# Fitting a minibinder to YesJ

How can one small protein satisfy a surface that mixes greasy side chains with charges of both signs? The site on YesJ, an N-acetyltransferase from Bacillales, poses this problem: a binder has to cover nonpolar patches without cutting charged groups off from water or a partner.

Target sequence: MDYQILKPTIAEHIEVAVAEPKDADEIMDLLIEIAEWFRSRGSKQWAALLEGRDDHKTAEVIHSRRVFIFKDGEEIAGMVILLDRPSPWDIRLWGEDRAYEGDGTIYVHRLAVKRKYAGRGLGRNILNWCSSGIRFPGKHCLRLDCVGYNETLKSFYMQNGFTYLGDEHGYSLFTKELE

Starting minibinder, 94 residues: SNLFLPDDYVVNDKDEYVEKFIEEYEKIDGYDVIEMYFNGKIDKVDLLMYVYFVLDSWELDDKFVDVFRSGLPDEEKKEKLEKLLKEYKEKLKQ

Computed backbone of the complex, before any changes:
């Protein structure tokens, strides 16, 4: 059994779609733009993208229909990856006793808002959509991580109903129960 | 995460962790990494991270996970993993 999209929009005129192979170039351009923005501000976050490496395997994950895009007309304003089984990264961070197939968890990755759309609350709207706008059968919680030094991101997740669970390898771990 | 990073934060993020892992493993042949796992030199997660980040394959990672969940004896698991790696390498030549 597969997921069902329950809410087709996240904001006025911003519609949800499942990414398809034809969207891959626009998605990668969005991610690279954000990585360039990070670099311009002195951050090495997502720097691998500028070297042509995508550690989240976005193009491959598109084929599994687990990349979601949020569109303003034809333009991709934002995205998120939702994995219904943990990646090796998730298993390293959470441990095999907590992160395994059948653990009842959706792993949230690559929540991104295009720079043109920054400052409009779309990041919060996407995160809330992950909680209530989509339903994966048998999944009862969300998990995500962020770099541990980014206090803005940590505050953002806690303000949106996530519980901080500690750090592993320099990353802060968060969980949120689904209703 | 997508929002932003304050300018003066010290970098210790996923990219750096993954980069160091790749640098350590990129010159080790995949058959040898499989052997290292079955000889107890690395754990299962290191082998899966090798497939996912060094071999750079989400699909092969999924197949490796399926073998580990199969309940097969270690000898049969090893044979299946080596066969999957062989098929993947042959696919790359095309």
């Amino acid at each position: 059994m597969d997921y069902q999209i329950l809410k087709p929009t996240i904001a006025e005129h911003i519609e949800v779609a499942v990414a398809e192979p034809k969207d891959a170039d626009e998605i990668m351009d969005l991610l690279i733009e954000i990585a360039e923005w990070f670099r311009s501000r002195g951050s090495k976050q997502w720097a691998a993208l500028l070297e042509g490496r995508d550690d989240h395997k976005t193009a491959e994950v598109i084929h599994s229909r687990r990349v979601f895009i949020f569109k303003d007309g034809e333009e991709i304003a934002g995205m998120v990856i939702l994995l219904d089984r943990p990646s090796p990264w998730d298993i390293r961070l959470w441990g095999e006793d907590r992160a395994y197939e059948g653990d009842g968890t959706i792993y949230v990755h690559r929540l991104a808002v295009k720079r043109k759309y920054a400052g409009r609350g779309l990041g919060r709207n996407i995160l809330n959509w992950c909680s209530s706008g989509i339903r994966f059968p048998g999944k009862h919680c969300l998990r995500l991580d962020c770099v541990g030094y980014n206090e803005t991101l940590k505050s953002f997740y806690m303000q949106n109903g996530f519980t901080y669970l500690g750090d592993e390898h320099g990353y802060s771990l968060f969980t949120k129960e689904l209703e | 995460s997508n929002l932003f990073l304050p300018d003066d934060y010290v970098v210790n993020d996923k990219d750096e962790y993954v980069e160091k892992f790749i640098e350590e493993y990129e010159k080790i042949d995949g058959y040898d990494v499989i052997e290292m796992y079955f000889n107890g030199k690395i754990d299962k997660v290191d082998l899966l991270m090798y497939v996912y980040f060094v071999l750079d394959s989400w699909e092969l990672d999924d197949k490796f996970v399926d073998v580990f969940r199969s309940g097969l004896p270690d000898e049969e698991k090893k044979e299946k993993l080596e066969k999957l790696l062989k098929e993947y390498k042959e696919k790359l030549k095309q």

All structures and binding effects here are computed, not measured. Each step makes replacements in the binder and is compared with the parent sequence, the best design up to that point.

## Helices 3 and 4 and the N-terminal loop

Q: Is lysine 44 to phenylalanine bad news for predicted binding?

A: No, it's good news, and it is carried forward. In helix 3, a salt bridge to target Glu96 gives way to a glancing contact. The binder shifts, bringing its Trp58 against target Leu83, so the benefit may be indirect.

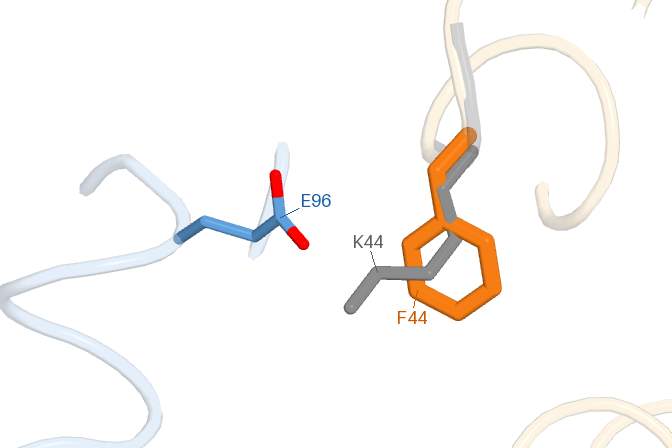
Lysine 44 to phenylalanine beside target Glu96, with the old side chain gray, the new one orange and target residues blue. The close-ups each come from a single predicted structure, whose polar contacts are dashed; the text follows the consensus of the predictions, so the two can differ.

Q: Does phenylalanine 53 to leucine leave predicted binding increased, decreased or unchanged?

A: Decreased. This helix 3 ring rests against target Asp55, whereas leucine finds no lasting partner and the binder moves. The ring's reach probably matters.

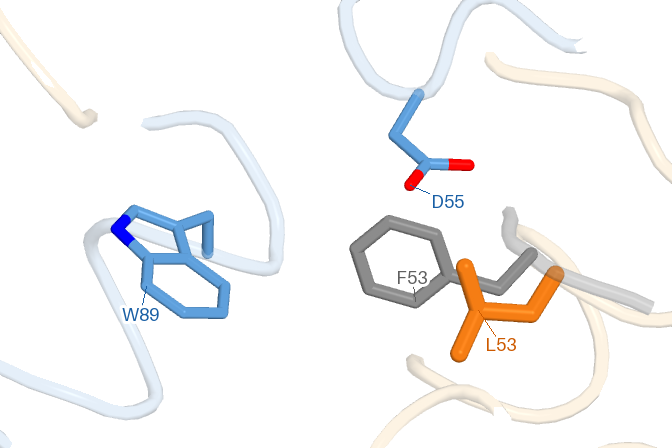
Phenylalanine 53 to leucine, with target Asp55 and Trp89.

Q: Are tyrosine 9 to lysine and aspartate 61 to serine together predicted to be beneficial, detrimental or neutral?

A: Beneficial, and both join the parent sequence. Loop position 9 gives up hydrogen bonds and packing around target Asn150 and Leu153, while position 61 in helix 4 still only grazes target Pro88. These contacts don't explain the gain, and neither replacement can be credited alone.

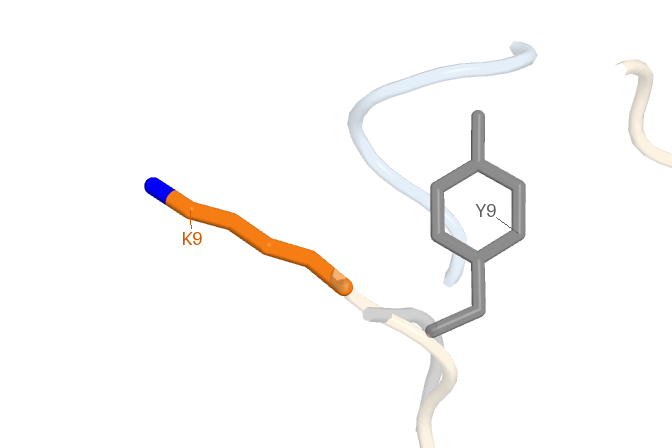
Tyrosine 9 to lysine, with the old binder laid onto the new pose and no target residue near enough to draw.

Q: Is pairing phenylalanine 44 to leucine with methionine 49 to glutamine bad news for modelled binding?

A: Yes, it's bad news. Leucine gains packing on target Glu96, Ala99 and Tyr100, but glutamine only brushes target Arg92, where methionine sits snugly. Losing that nonpolar support in helix 3 may be the cost, though the effects cannot be separated.

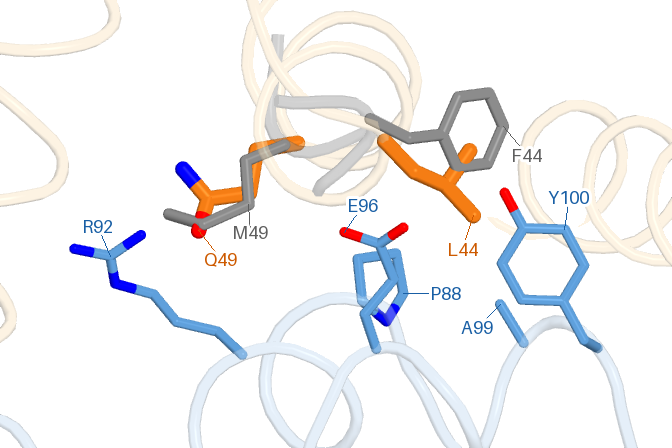
Phenylalanine 44 to leucine and methionine 49 to glutamine, with target Pro88, Arg92, Glu96, Ala99 and Tyr100.

Q: How would you classify predicted binding after leucine 48 to asparagine: increased, decreased or unchanged?

A: Essentially unchanged, so the parent sequence stays. Both side chains lie against target Pro88, suggesting that this helix 3 position tolerates a polar group of similar size.

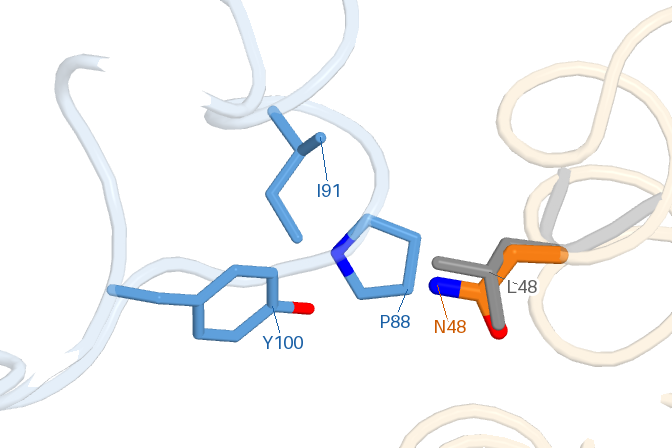
Leucine 48 to asparagine, with target Pro88, Ile91 and Tyr100.

Q: Which prediction fits phenylalanine 44 to asparagine: beneficial, detrimental or neutral?

A: Neutral, and it is not kept. Asparagine hydrogen-bonds to target Glu96, which the ring hardly reaches. The earlier gain here may therefore owe more to removing lysine than to adding a ring.

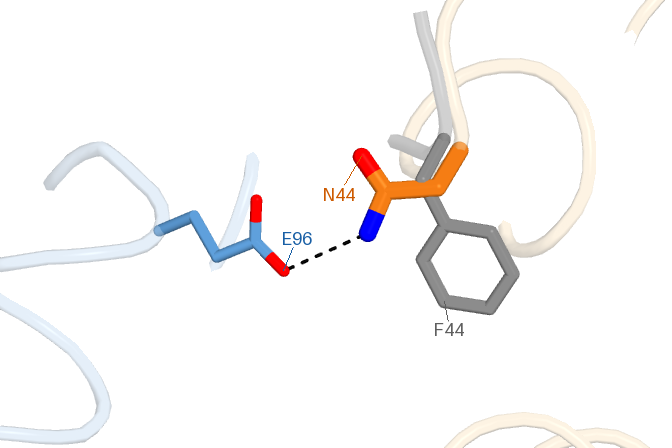
Phenylalanine 44 to asparagine, with target Glu96.

Q: Is aspartate 62 to serine bad news for expected binding?

A: No, neither good nor bad, and aspartate stays. Either residue only skims target Arg85 from helix 4, so the charge appears dispensable in this parent sequence.

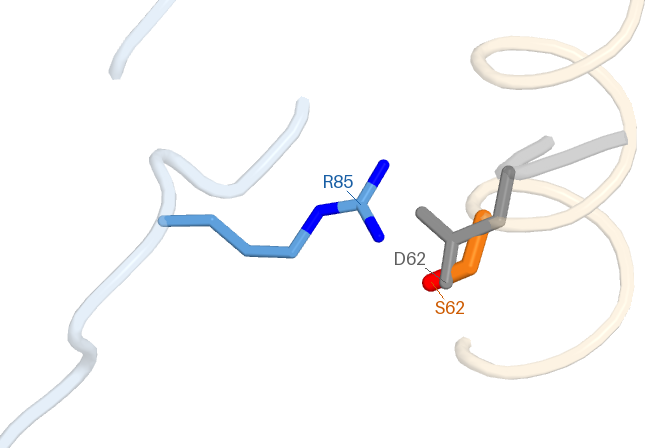
Aspartate 62 to serine, with target Arg85.

## The N-terminal loop, helix 1 and helix 3

Q: With leucine 3 to glutamate, is predicted binding increased, decreased or unchanged?

A: About unchanged, so leucine remains. Its faint contacts with target Phe38, Trp46 and Leu153 vanish as the binder shifts. The loop seems too loosely seated here for their loss to matter.

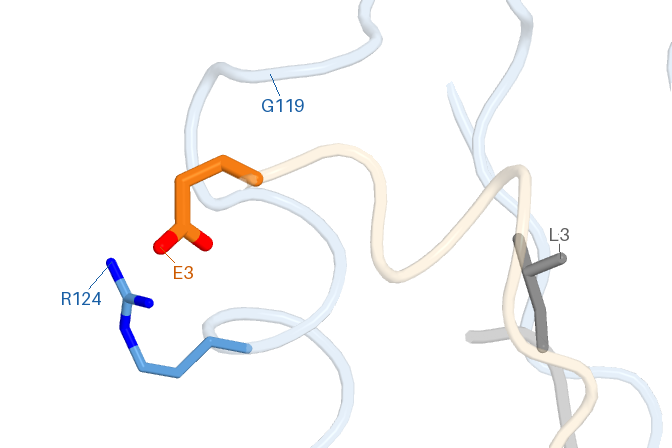
Leucine 3 to glutamate near target Gly119 and Arg124, with the old binder laid onto the new pose.

Q: Is leucine 5 to phenylalanine modelled as beneficial, detrimental or neutral?

A: Neutral, and it is set aside. Leucine has no stable contact, while the ring settles against target Gly123, Leu153 and Phe156. Even chemically well-matched packing need not improve a prediction.

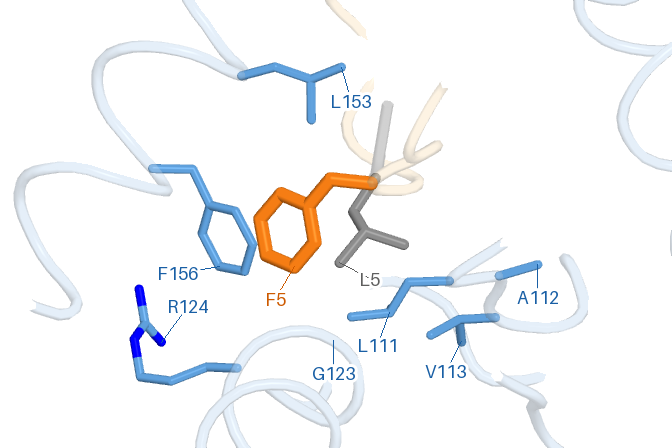
Leucine 5 to phenylalanine, with target residues including Gly123, Leu153 and Phe156.

Q: Is aspartate 13 to arginine, together with leucine 48 to phenylalanine, bad news for predicted binding?

A: Yes, it's bad news. Loop residue Asp13 hydrogen-bonds to target Ser43 and the Gln45 backbone; arginine abandons both and lies against target Tyr171. Phe48 keeps target Pro88 and adds Ile91. The lost hydrogen bonds are a plausible cause, but neither replacement is tested alone.

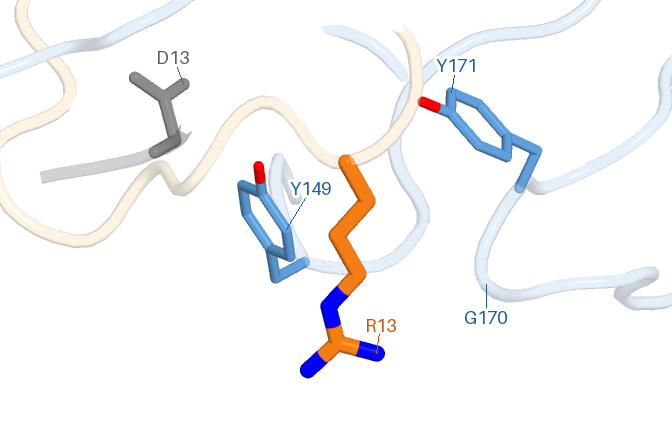
Aspartate 13 to arginine near target Tyr149, Gly170 and Tyr171, with the old binder laid onto the new pose.

Q: Does aspartate 7 to glutamate increase predicted binding, decrease it or leave it unchanged?

A: It stays much the same, and aspartate is retained. Neither acid holds on to the target from this loop position, so extra length apparently offers little.

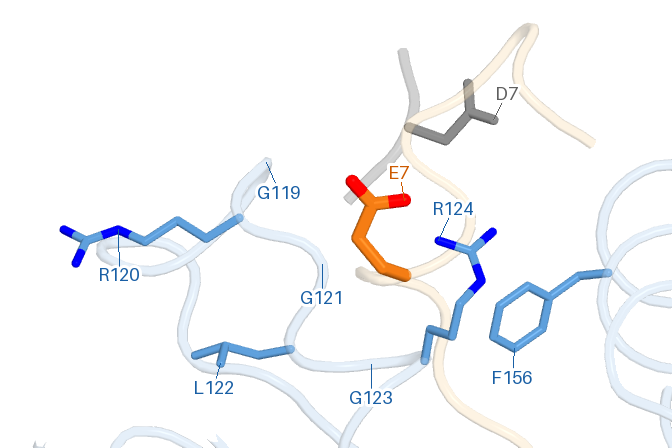
Aspartate 7 to glutamate near target Arg120, Arg124 and Phe156, with the old binder laid onto the new pose.

Q: Which label suits the predicted effect of valine 18 to arginine: beneficial, detrimental or neutral?

A: Detrimental. Valine in helix 1 nestles against target Trp89. Arginine instead forms a salt bridge with target Asp55 but approaches positively charged target Arg53. Repulsion and lost nonpolar packing probably outweigh the new bridge.

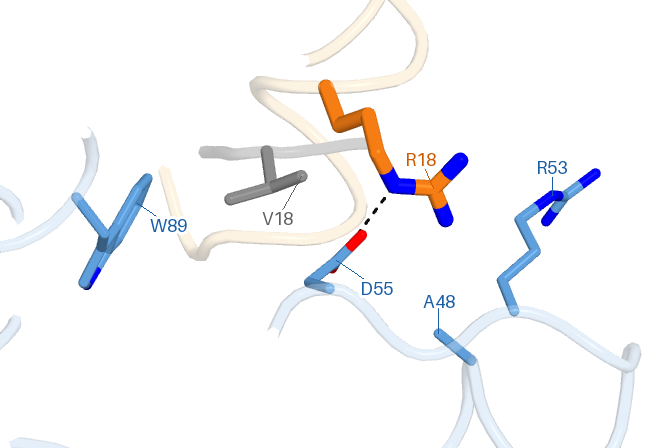
Valine 18 to arginine, with target Ala48, Arg53, Asp55 and Trp89.

## Helix 4 and the N-terminal loop

Q: Is tryptophan 58 to phenylalanine bad news for computed binding?

A: No, it's good news, and it enters the parent sequence. This helix 4 position keeps its packing on target Lys57, Val61, Leu83 and Ser87, adding Pro88 and a backbone hydrogen bond to Glu60. The smaller ring seems to seat more closely.

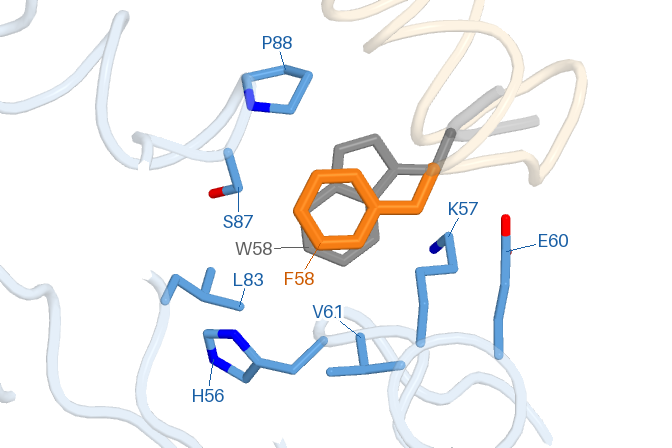
Tryptophan 58 to phenylalanine, with target residues including Lys57, Glu60, Val61, Leu83, Ser87 and Pro88.

Q: After asparagine 2 to leucine, is expected binding increased, decreased or unchanged?

A: Effectively unchanged, so asparagine stays. It has no consistent partner, and leucine merely grazes target Phe156, probably too lightly to help.

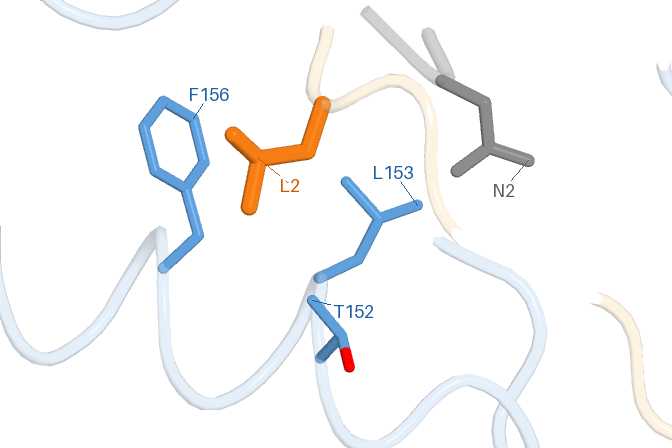
Asparagine 2 to leucine near target Thr152, Leu153 and Phe156, with the old binder laid onto the new pose.

Q: Is aspartate 15 to asparagine predicted to be beneficial, detrimental or neutral?

A: Beneficial, and it is carried forward. The loop aspartate hydrogen-bonds to target Tyr171 but sits near negatively charged target Asp55. Asparagine rests on Tyr171 and hydrogen-bonds to the backbone of target His169 and Gly170. The neutral amide likely helps by removing repulsion and offering a hydrogen-bond donor.

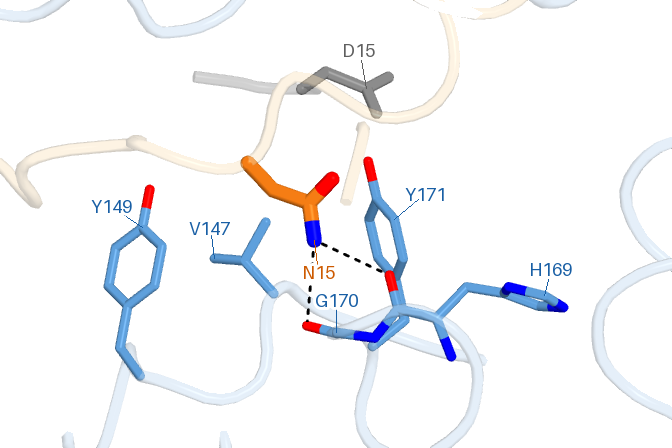
Aspartate 15 to asparagine near target His169, Gly170 and Tyr171, with the old binder laid onto the new pose.

Q: Is valine 65 to proline bad news for predicted binding?

A: Yes, very bad news. Losing valine's light touch on target Tyr100 hardly explains so large a drop. Proline lacks a backbone NH and probably distorts helix 4; distant contacts also go, including binder Asn15's hydrogen bond to target His169.

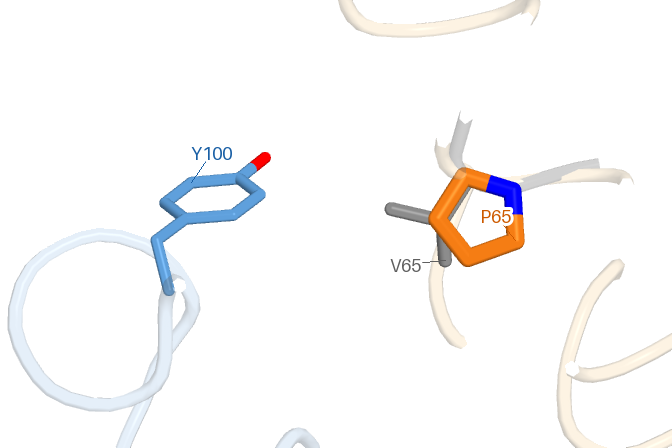
Valine 65 to proline, with target Tyr100.

Q: Does phenylalanine 58 to tyrosine leave modelled binding increased, decreased or unchanged?

A: Decreased. Tyrosine keeps target Lys57, Glu60 and Val61 but loses Leu83, Arg85, Ser87 and Pro88. Its hydroxyl may be too bulky or polar for this recess, consistent with phenylalanine also outperforming tryptophan.

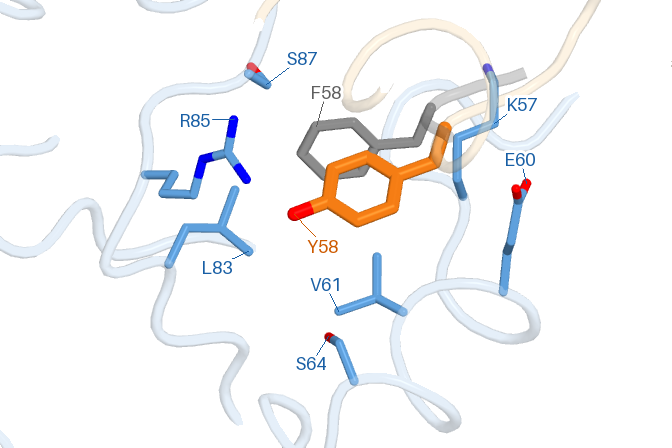
Phenylalanine 58 to tyrosine, with target residues including Lys57, Val61, Leu83, Arg85 and Ser87.

## The whole interface

The best design carries Lys9, Asn15, Phe44, Phe58 and Ser61. It is predicted to bind far better than the starting design, with a confidently modelled interface.

Final sequence: SNLFLPDDKVVNDKNEYVEKFIEEYEKIDGYDVIEMYFNGKIDFVDLLMYVYFVLDSFELSDKFVDVFRSGLPDEEKKEKLEKLLKEYKEKLKQ

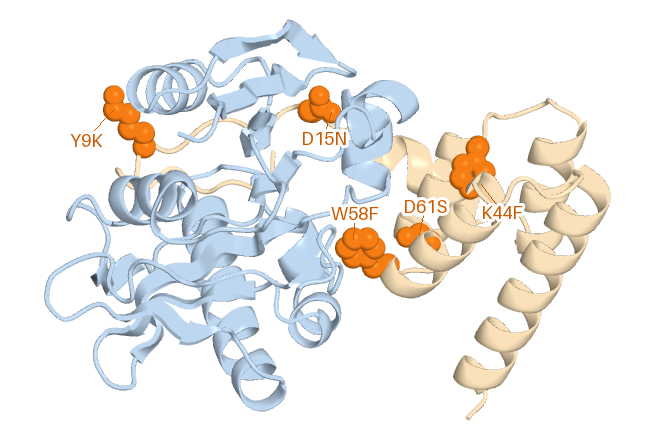
The final complex, with the target pale blue, the binder pale orange and side chains that differ from the start as orange spheres.

The predictions favor nonpolar packing at the binder's helices: phenylalanine at 58 against target Val61, Leu83 and Pro88, and both phenylalanine at 53 and a small hydrophobic residue at 18 beside target Trp89. In the loop, they favor a neutral amide at 15 by target His169 and Gly170. Keeping Asp13 and Met49 looks prudent, although each changes only in a pair.

The final model also places binder Leu3 and Phe4 among hydrophobic target residues, and binder Asp43 and Asp46 in salt bridges with target Arg92, but no step establishes their worth. Positions 2, 5, 7, 48 and 62 tolerate the single replacements tried, and 44 accepts phenylalanine or asparagine in preference to lysine.

The predictions disfavor arginine at 18, an acid at 15, leucine at 53, larger rings at 58 and, most strongly, proline at 65 in helix 4.